# Point mutations in a nanobody designed against a toxin

The target was a toxin with the sequence: MNSSFRITPRAASDLRDIAGYTLMTWGRKQRDDYLRELDKRFNWLAENPTRGKPREDIREGYRSYSQGSHVIFYLVRDTCIDIIGVLHQRMDVLSYFDESDQ

The starting nanobody, numbered sequentially along its chain, was: DVQLVESGGGLVQPGGSLRLSCAASGFTSSTNFMGWFRQAPGKEREFIGAIKLSNGRTYYAVSEKGRFTISRDNSKNTLYLQMNSLRPEDTAVYYCAAAAFLMAFNNPDAVPYWGQGTLVTVSS

Predicted complex (target, then binder):
Amino acid sequence: MNSSFRITPRAASDLRDIAGYTLMTWGRKQRDDYLRELDKRFNWLAENPTRGKPREDIREGYRSYSQGSHVIFYLVRDTCIDIIGVLHQRMDVLSYFDESDQ
Amino acid sequence: DVQLVESGGGLVQPGGSLRLSCAASGFTSSTNFMGWFRQAPGKEREFIGAIKLSNGRTYYAVSEKGRFTISRDNSKNTLYLQMNSLRPEDTAVYYCAAAAFLMAFNNPDAVPYWGQGTLVTVSS
């Protein structure tokens, strides 16, 4: 199945924070490397949508996959996946999704 | 020139509640997050949670069991930590912190601004 990914506003905000922090802390090369690995993983998940862990403890249809220091959250659509969050592994998942962005 | 001053610490019995305050001043447009850490005797500083100043969205450490709530008063640049059902293992110095990026809170060495801390002791 041909699959691509889309990035929700919440996930985009997460990626901007990661990009800004990694640039400031480690420099351009390390920022680009970290973001490139995330992009590779998003493409891989789009091609392999069932390889992520089911996360129905959060909400029906949610899946997750660990990458580096972060956990990628996504939903499987008909022809793509939606990246719905990129949360640091030390942060609480349920409260992250329980905010008023319902 | 960011300054953070915590208050509200003290002695409390197990099962009790306590609210900490952090008064903030000197913020620049690049100061986007405030948050709380604690440091128990003999341990490293432990992240509790943070709030995004622009929209009030909160983020909690995975280790939080839902007993602590972060909030703030926008008009006074004051951050709060409401702590309920306190236990002896919550005994620690509690620190207010501020940073430009949320990810900084997962690496305390990257946090540029700290308060002096306020001691919370939970003991009968």

All structures and binding outcomes described here were computed, and none was measured in an assay.

## F101I

F101I, compared with the starting design, was predicted to reduce affinity for the target greatly. The binder's Phe101, in CDR3, had rested against Asp17, Gly20, Tyr21 and Met24 on a target helix, whereas the mutant could not be placed reliably. Glycine leaves a shallow hollow on a helix, which a flat ring may cover better than branched isoleucine.

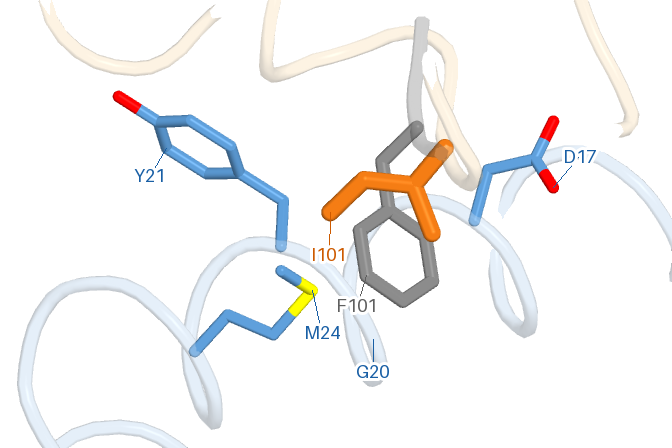
F101I beside target Asp17, Gly20, Tyr21 and Met24, with the old side chain in gray, the new one in orange and the target residues in blue. Throughout, dashed lines are the polar contacts of just the one model drawn; the discussion ignores those that don't recur across predictions.

## Y59K

Carrying Y59K, the binder was expected to attach far less firmly. Its Tyr59, in CDR2, had packed against target Tyr96, and with lysine no dependable binding mode emerged. A flexible chain ending in a compact charge was probably a poor partner for that aromatic ring.

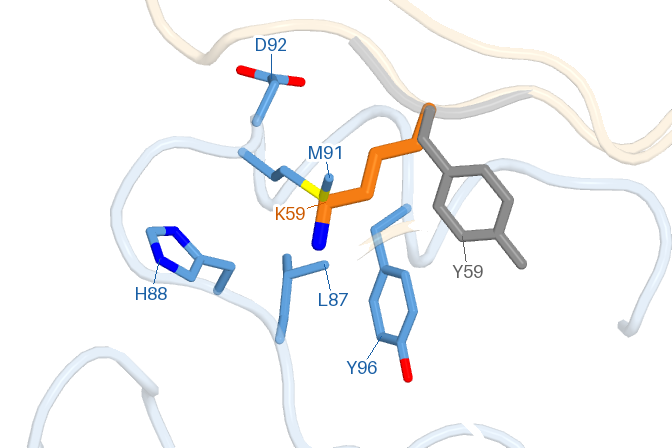
Y59K laid onto the earlier design's pose, near target Met91, Asp92 and Tyr96.

## Y59R

The Y59R substitution was roughly neutral with respect to predicted affinity and was not retained. Arg59 kept the contact with target Tyr96 and formed a salt bridge with target Glu99, while the binder's Arg57 stopped packing against target Arg10. Arginine's planar guanidinium group can lie against a ring, which may explain why it was tolerated where lysine was not.

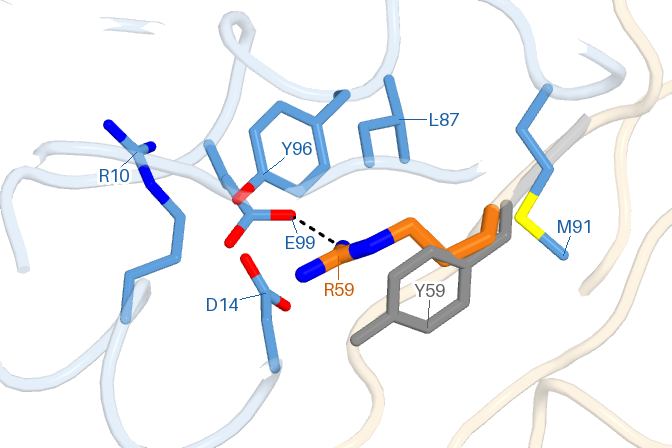
Y59R with target residues including Arg10, Tyr96 and Glu99.

## F101S

With F101S in place, the target was predicted to be engaged far worse than by the running best. The ring that had spanned the target helix from Asp17 to Met24 was gone, and the model settled on no clear complex. Serine was presumably too small and polar to cover that surface.

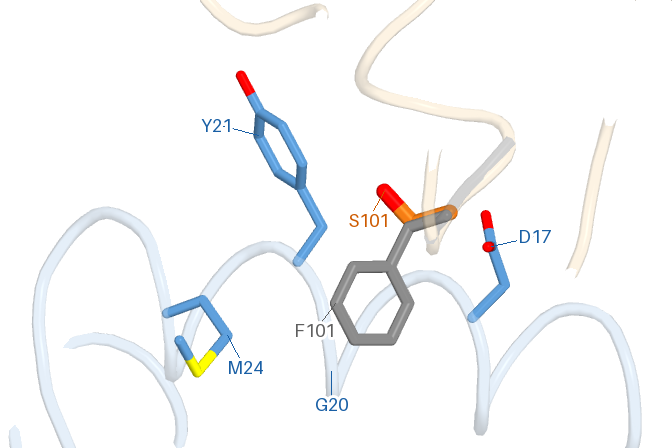
F101S beside target Asp17, Gly20, Tyr21 and Met24.

## Y59F

Swapping in Y59F was expected to leave the nanobody about as good a binder, and tyrosine was kept. Phe59 lay against target Tyr96 just as Tyr59 had, suggesting that the flat face mattered and the hydroxyl added little.

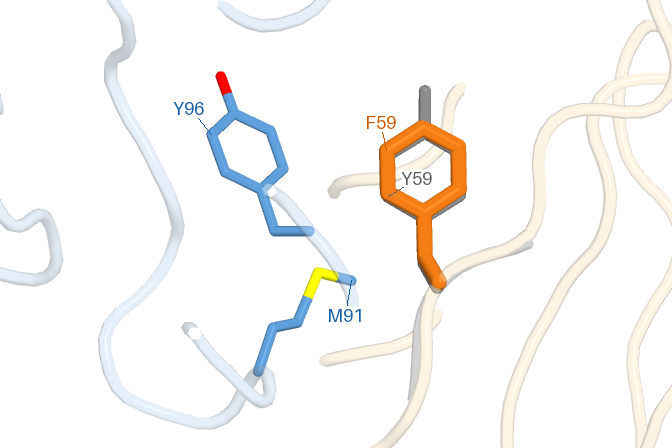
Y59F beside target Met91 and Tyr96.

## M103I

M103I, compared with the running best, was predicted to reduce affinity sharply. Met103, in the binder's CDR3, had contacted target Ile18, Tyr21 and His70 while its backbone hydrogen-bonded to target Asp17. The mutant had no trustworthy pose. Isoleucine branches next to the backbone and may have crowded this closely fitted part of the loop.

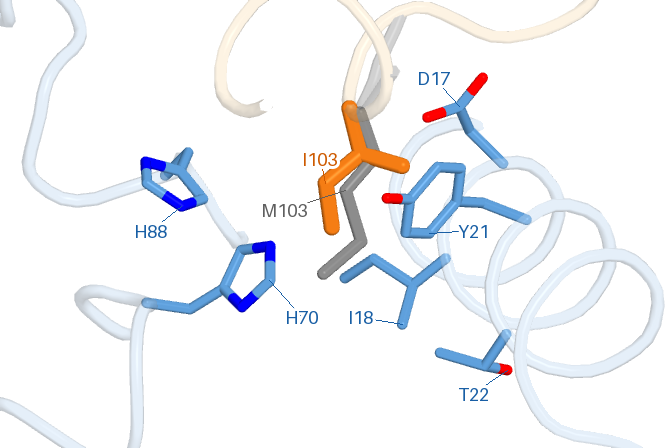
M103I laid onto the earlier design's pose, near target Asp17, Ile18, Tyr21 and His70.

## T58Q

Carrying T58Q, the binder was predicted to attach with about equal firmness, so the running best stood. Thr58 in CDR2 had hydrogen-bonded to target Glu99, whereas Gln58 only grazed target Ser95. That hydrogen bond appeared dispensable.

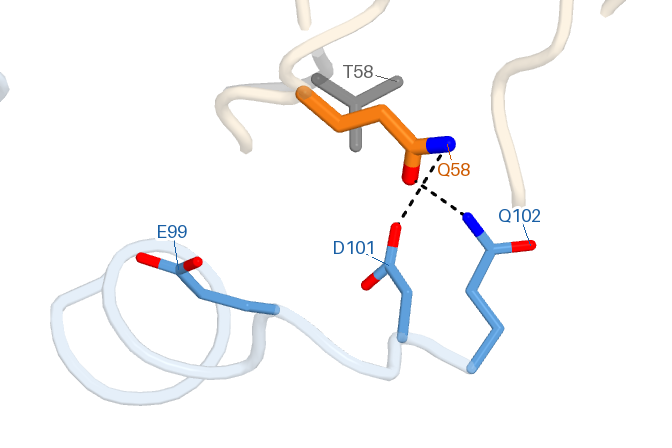
T58Q near target Glu99, Asp101 and Gln102.

## F101N

The F101N substitution greatly reduced computed affinity. The packing of the binder's Phe101 around target Gly20 and Tyr21 gave way to an uncertain placement of the nanobody. A short polar amide probably could not replace the broad face of the ring.

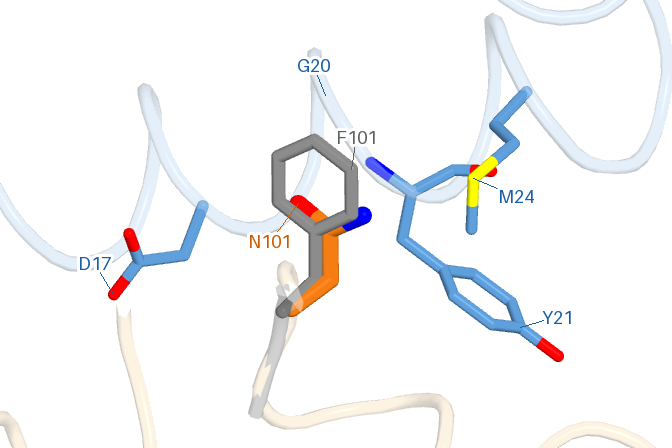
F101N beside target Asp17, Gly20, Tyr21 and Met24.

## N107D

With N107D in place, the target was engaged in the model about as well as by the running best, and the mutation was set aside. The binder's Asn107 had hydrogen-bonded to target Tyr21, which Asp107 merely brushed. Neither the lost bond nor the added charge seemed to matter much.

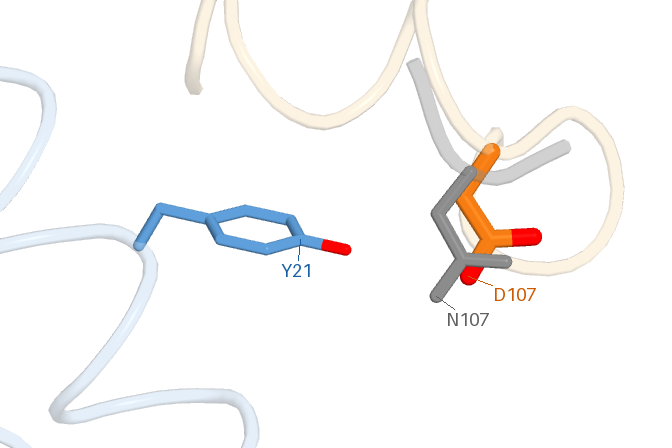
N107D beside target Tyr21.

## F101M

Swapping in F101M was predicted to leave the nanobody a much weaker binder. No reliable pose remained once the ring was taken from the target helix. Because methionine is both sizeable and nonpolar, the result suggested that shape and rigidity mattered here as well as hydrophobicity.

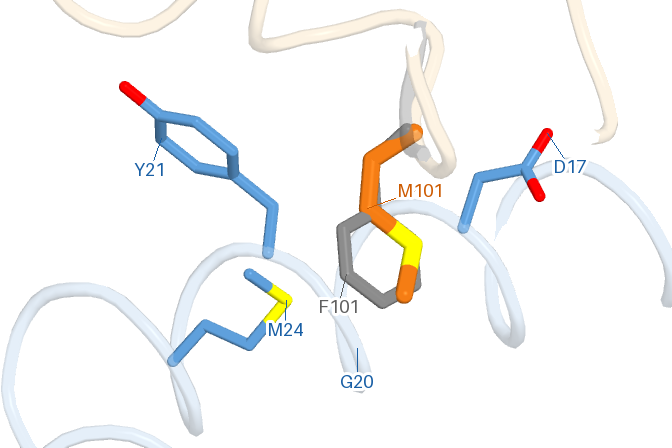
F101M beside target Asp17, Gly20, Tyr21 and Met24.

## N106F

N106F, compared with the running best, was predicted to enhance affinity, and this mutant became the new running best. Asn106 in CDR3 had packed only against target His88. Phe106 kept that contact, extended to Arg90 and Met91 in the adjoining target loop, and made a backbone hydrogen bond to Arg90. The binder's framework residue Phe47 lost its contact with Met91, but the new ring probably buried enough surface to outweigh this.

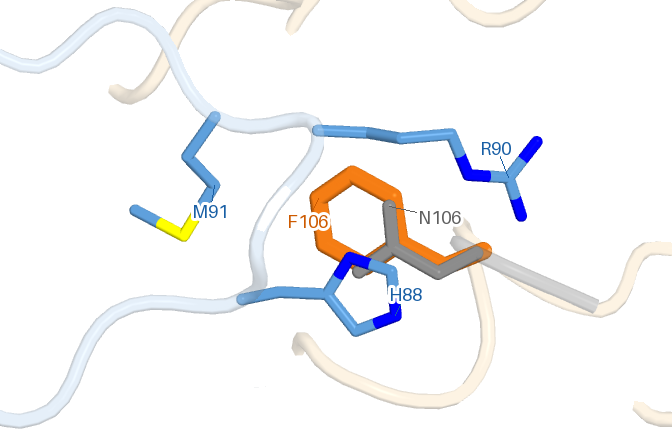
N106F beside target His88, Arg90 and Met91.

## F101Y

Carrying F101Y, the binder was expected to attach less firmly than the running best, which now contained N106F. Tyr101 touched the same target residues as Phe101, namely Asp17, Gly20, Tyr21 and Met24, so the contacts did not explain the loss. The added hydroxyl may have been awkward to accommodate.

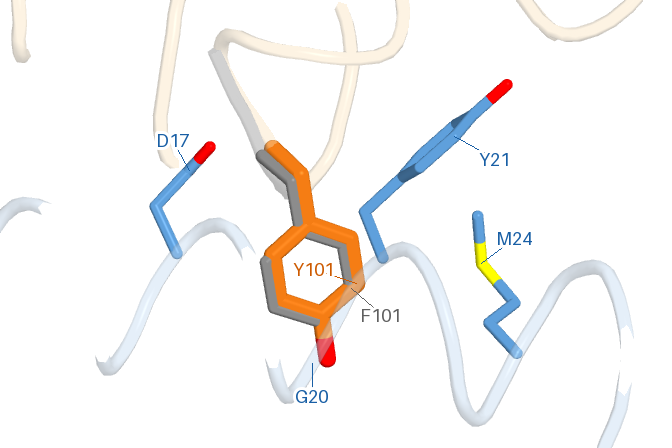
F101Y beside target Asp17, Gly20, Tyr21 and Met24.

## A110I

The A110I substitution severely reduced predicted affinity. The binder's Ala110, in CDR3, had sat against target Tyr21, and the mutant could not be positioned with confidence. With binder residues 101, 103, 104 and 107 also gathered around that tyrosine, there may have been room for little more than a methyl group.

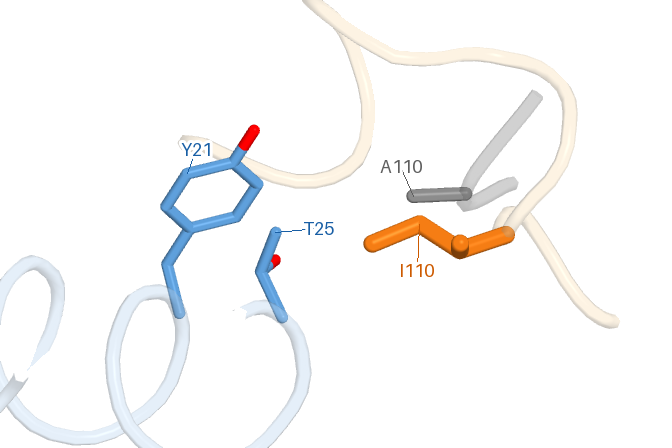
A110I near target Tyr21 and Thr25.

## K52Q

With K52Q in place, the target was predicted to be engaged far worse than by the running best. Lys52 in CDR2 had made only glancing contact with target Ser13, and Gln52 made no consistent contact at all. So small a change did not account for the size of the loss, although the lysine's charge might have helped at longer range.

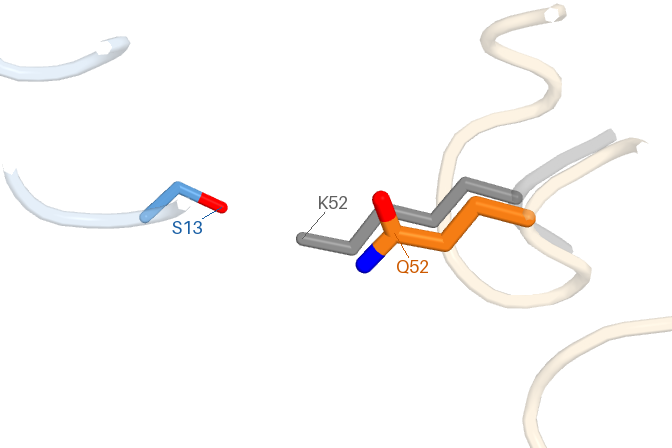
K52Q near target Ser13.

## M103A

Swapping in M103A was expected to leave binding about as strong, and the running best was unchanged. Ala103 kept the backbone hydrogen bond to target Asp17 and the contact with Tyr21, but no longer reached Ile18 or His70. Meanwhile, the binder's Arg57 gained packing against target Tyr96. Methionine's bulk thus seemed to contribute little, and isoleucine's penalty more likely came from its shape.

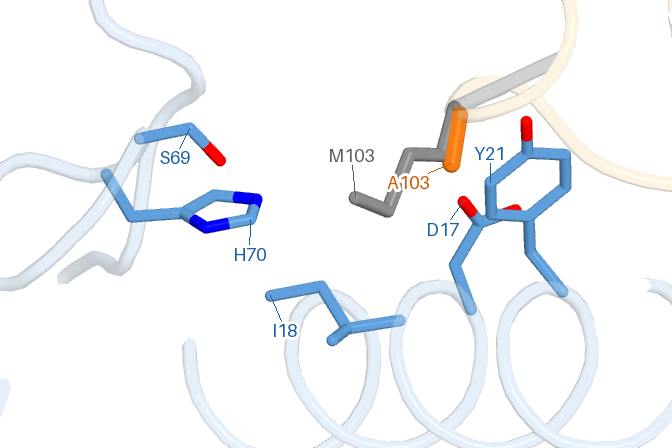
M103A among target Asp17, Ile18, Tyr21, Ser69 and His70.

## M103H

M103H, compared with the running best, was predicted to enhance affinity greatly, and it was carried forward alongside N106F. His103 preserved methionine's backbone hydrogen bond to target Asp17 and its packing against target Ile18, Tyr21 and His70. It added hydrogen bonds to Asp17 and His70, and a contact with target His88. An imidazole ring can both donate and accept hydrogen bonds, so it probably satisfied polar groups in a pocket that methionine had merely filled.

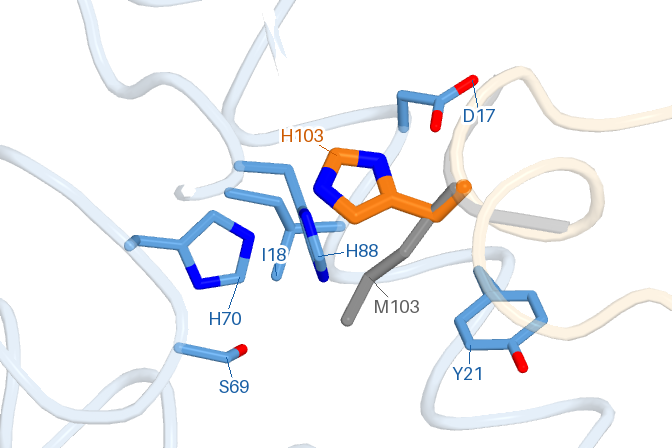
M103H among target Asp17, Ile18, Tyr21, His70 and His88.

## F101Q

Carrying F101Q, the binder was predicted to attach less firmly than the new running best. Gln101 still lay against target Asp17, Gly20 and Tyr21 but lost Met24, consistent with an amide covering the helix less well than a ring. The penalty was milder than that of F101N, though the two were tested in different backgrounds.

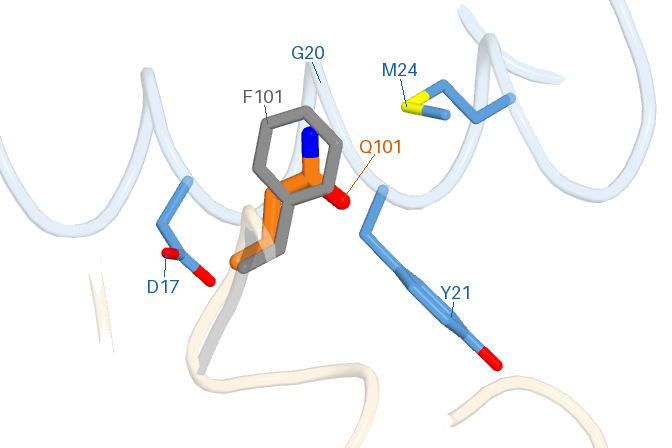
F101Q beside target Asp17, Gly20, Tyr21 and Met24.

## L102P

The L102P substitution greatly reduced modelled affinity. The binder's Leu102 had packed against target Met91 and hydrogen-bonded through its backbone to target Asp17. Pro102 touched both residues but lost the bond, as expected of a residue with no backbone NH. The neighbouring His103 also lost its hydrogen bonds to Asp17 and its packing against target His70.

New contacts did not compensate, although the binder's Lys52 gained a hydrogen bond to target Ser13 and a salt bridge with Asp17, and its Val62 reached Met91. The hold of CDR3 on Asp17 therefore appeared central to the interface.

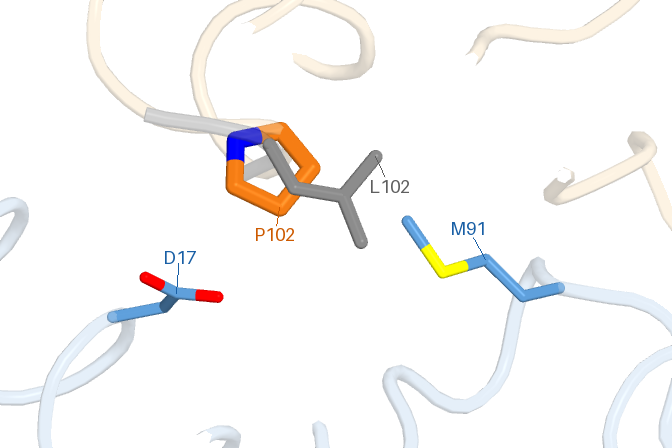
L102P beside target Asp17 and Met91.

## F106G

With F106G in place, the target was predicted to be engaged far worse than by the running best. Gly106 made a backbone hydrogen bond to target Arg90 but gave up the ring's packing against target His88, Arg90 and Met91. The binder's Phe47 and Val62 gained contact with Met91, and its Arg57 with target Glu99, without making up the difference. Glycine probably left the patch poorly covered and may also have loosened the loop.

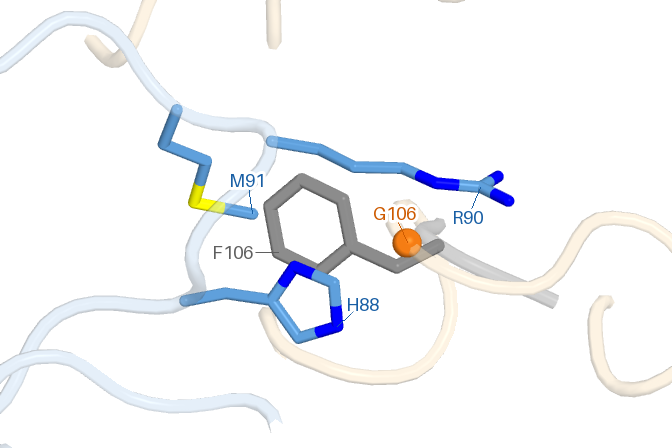
F106G beside target His88, Arg90 and Met91.

## N106F with M103H

The best design overall carried N106F and M103H. It was predicted to bind far better than the starting nanobody, and its interface was modelled with confidence.

Its sequence was: DVQLVESGGGLVQPGGSLRLSCAASGFTSSTNFMGWFRQAPGKEREFIGAIKLSNGRTYYAVSEKGRFTISRDNSKNTLYLQMNSLRPEDTAVYYCAAAAFLHAFFNPDAVPYWGQGTLVTVSS

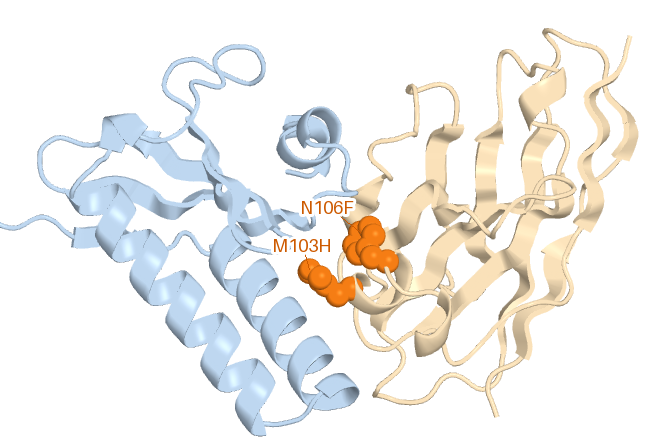
The whole final complex, with the target in pale blue, the binder in pale orange and the side chains introduced by N106F and M103H as orange spheres.

The predictions favored a binder whose CDR3 engaged both the target helix from Asp17 to Met24 and the target segment from His88 to Met91. Within CDR3, they favored phenylalanine at 101 to cover the helix, a backbone at 102 free to hydrogen-bond to target Asp17, histidine at 103 to link target Asp17 and His70, and phenylalanine at 106 to cover the patch around target Arg90. Alanine was preferred to isoleucine at binder position 110, beside target Tyr21. In CDR2, position 59 accepted a flat group against target Tyr96, whether tyrosine, phenylalanine or arginine, and Lys52 was worth keeping despite its sparse contacts. The framework residues Tyr60 and Val62 made backbone hydrogen bonds to target Asp92 and Arg90, respectively, but were never mutated.

The hydrogen bonds of the binder's Thr58 and Asn107 could each be given up at little predicted cost. The changes the predictions disfavored were every tested replacement of Phe101, isoleucine at 103 or 110, proline at 102, glycine at 106, lysine at 59 and glutamine at 52.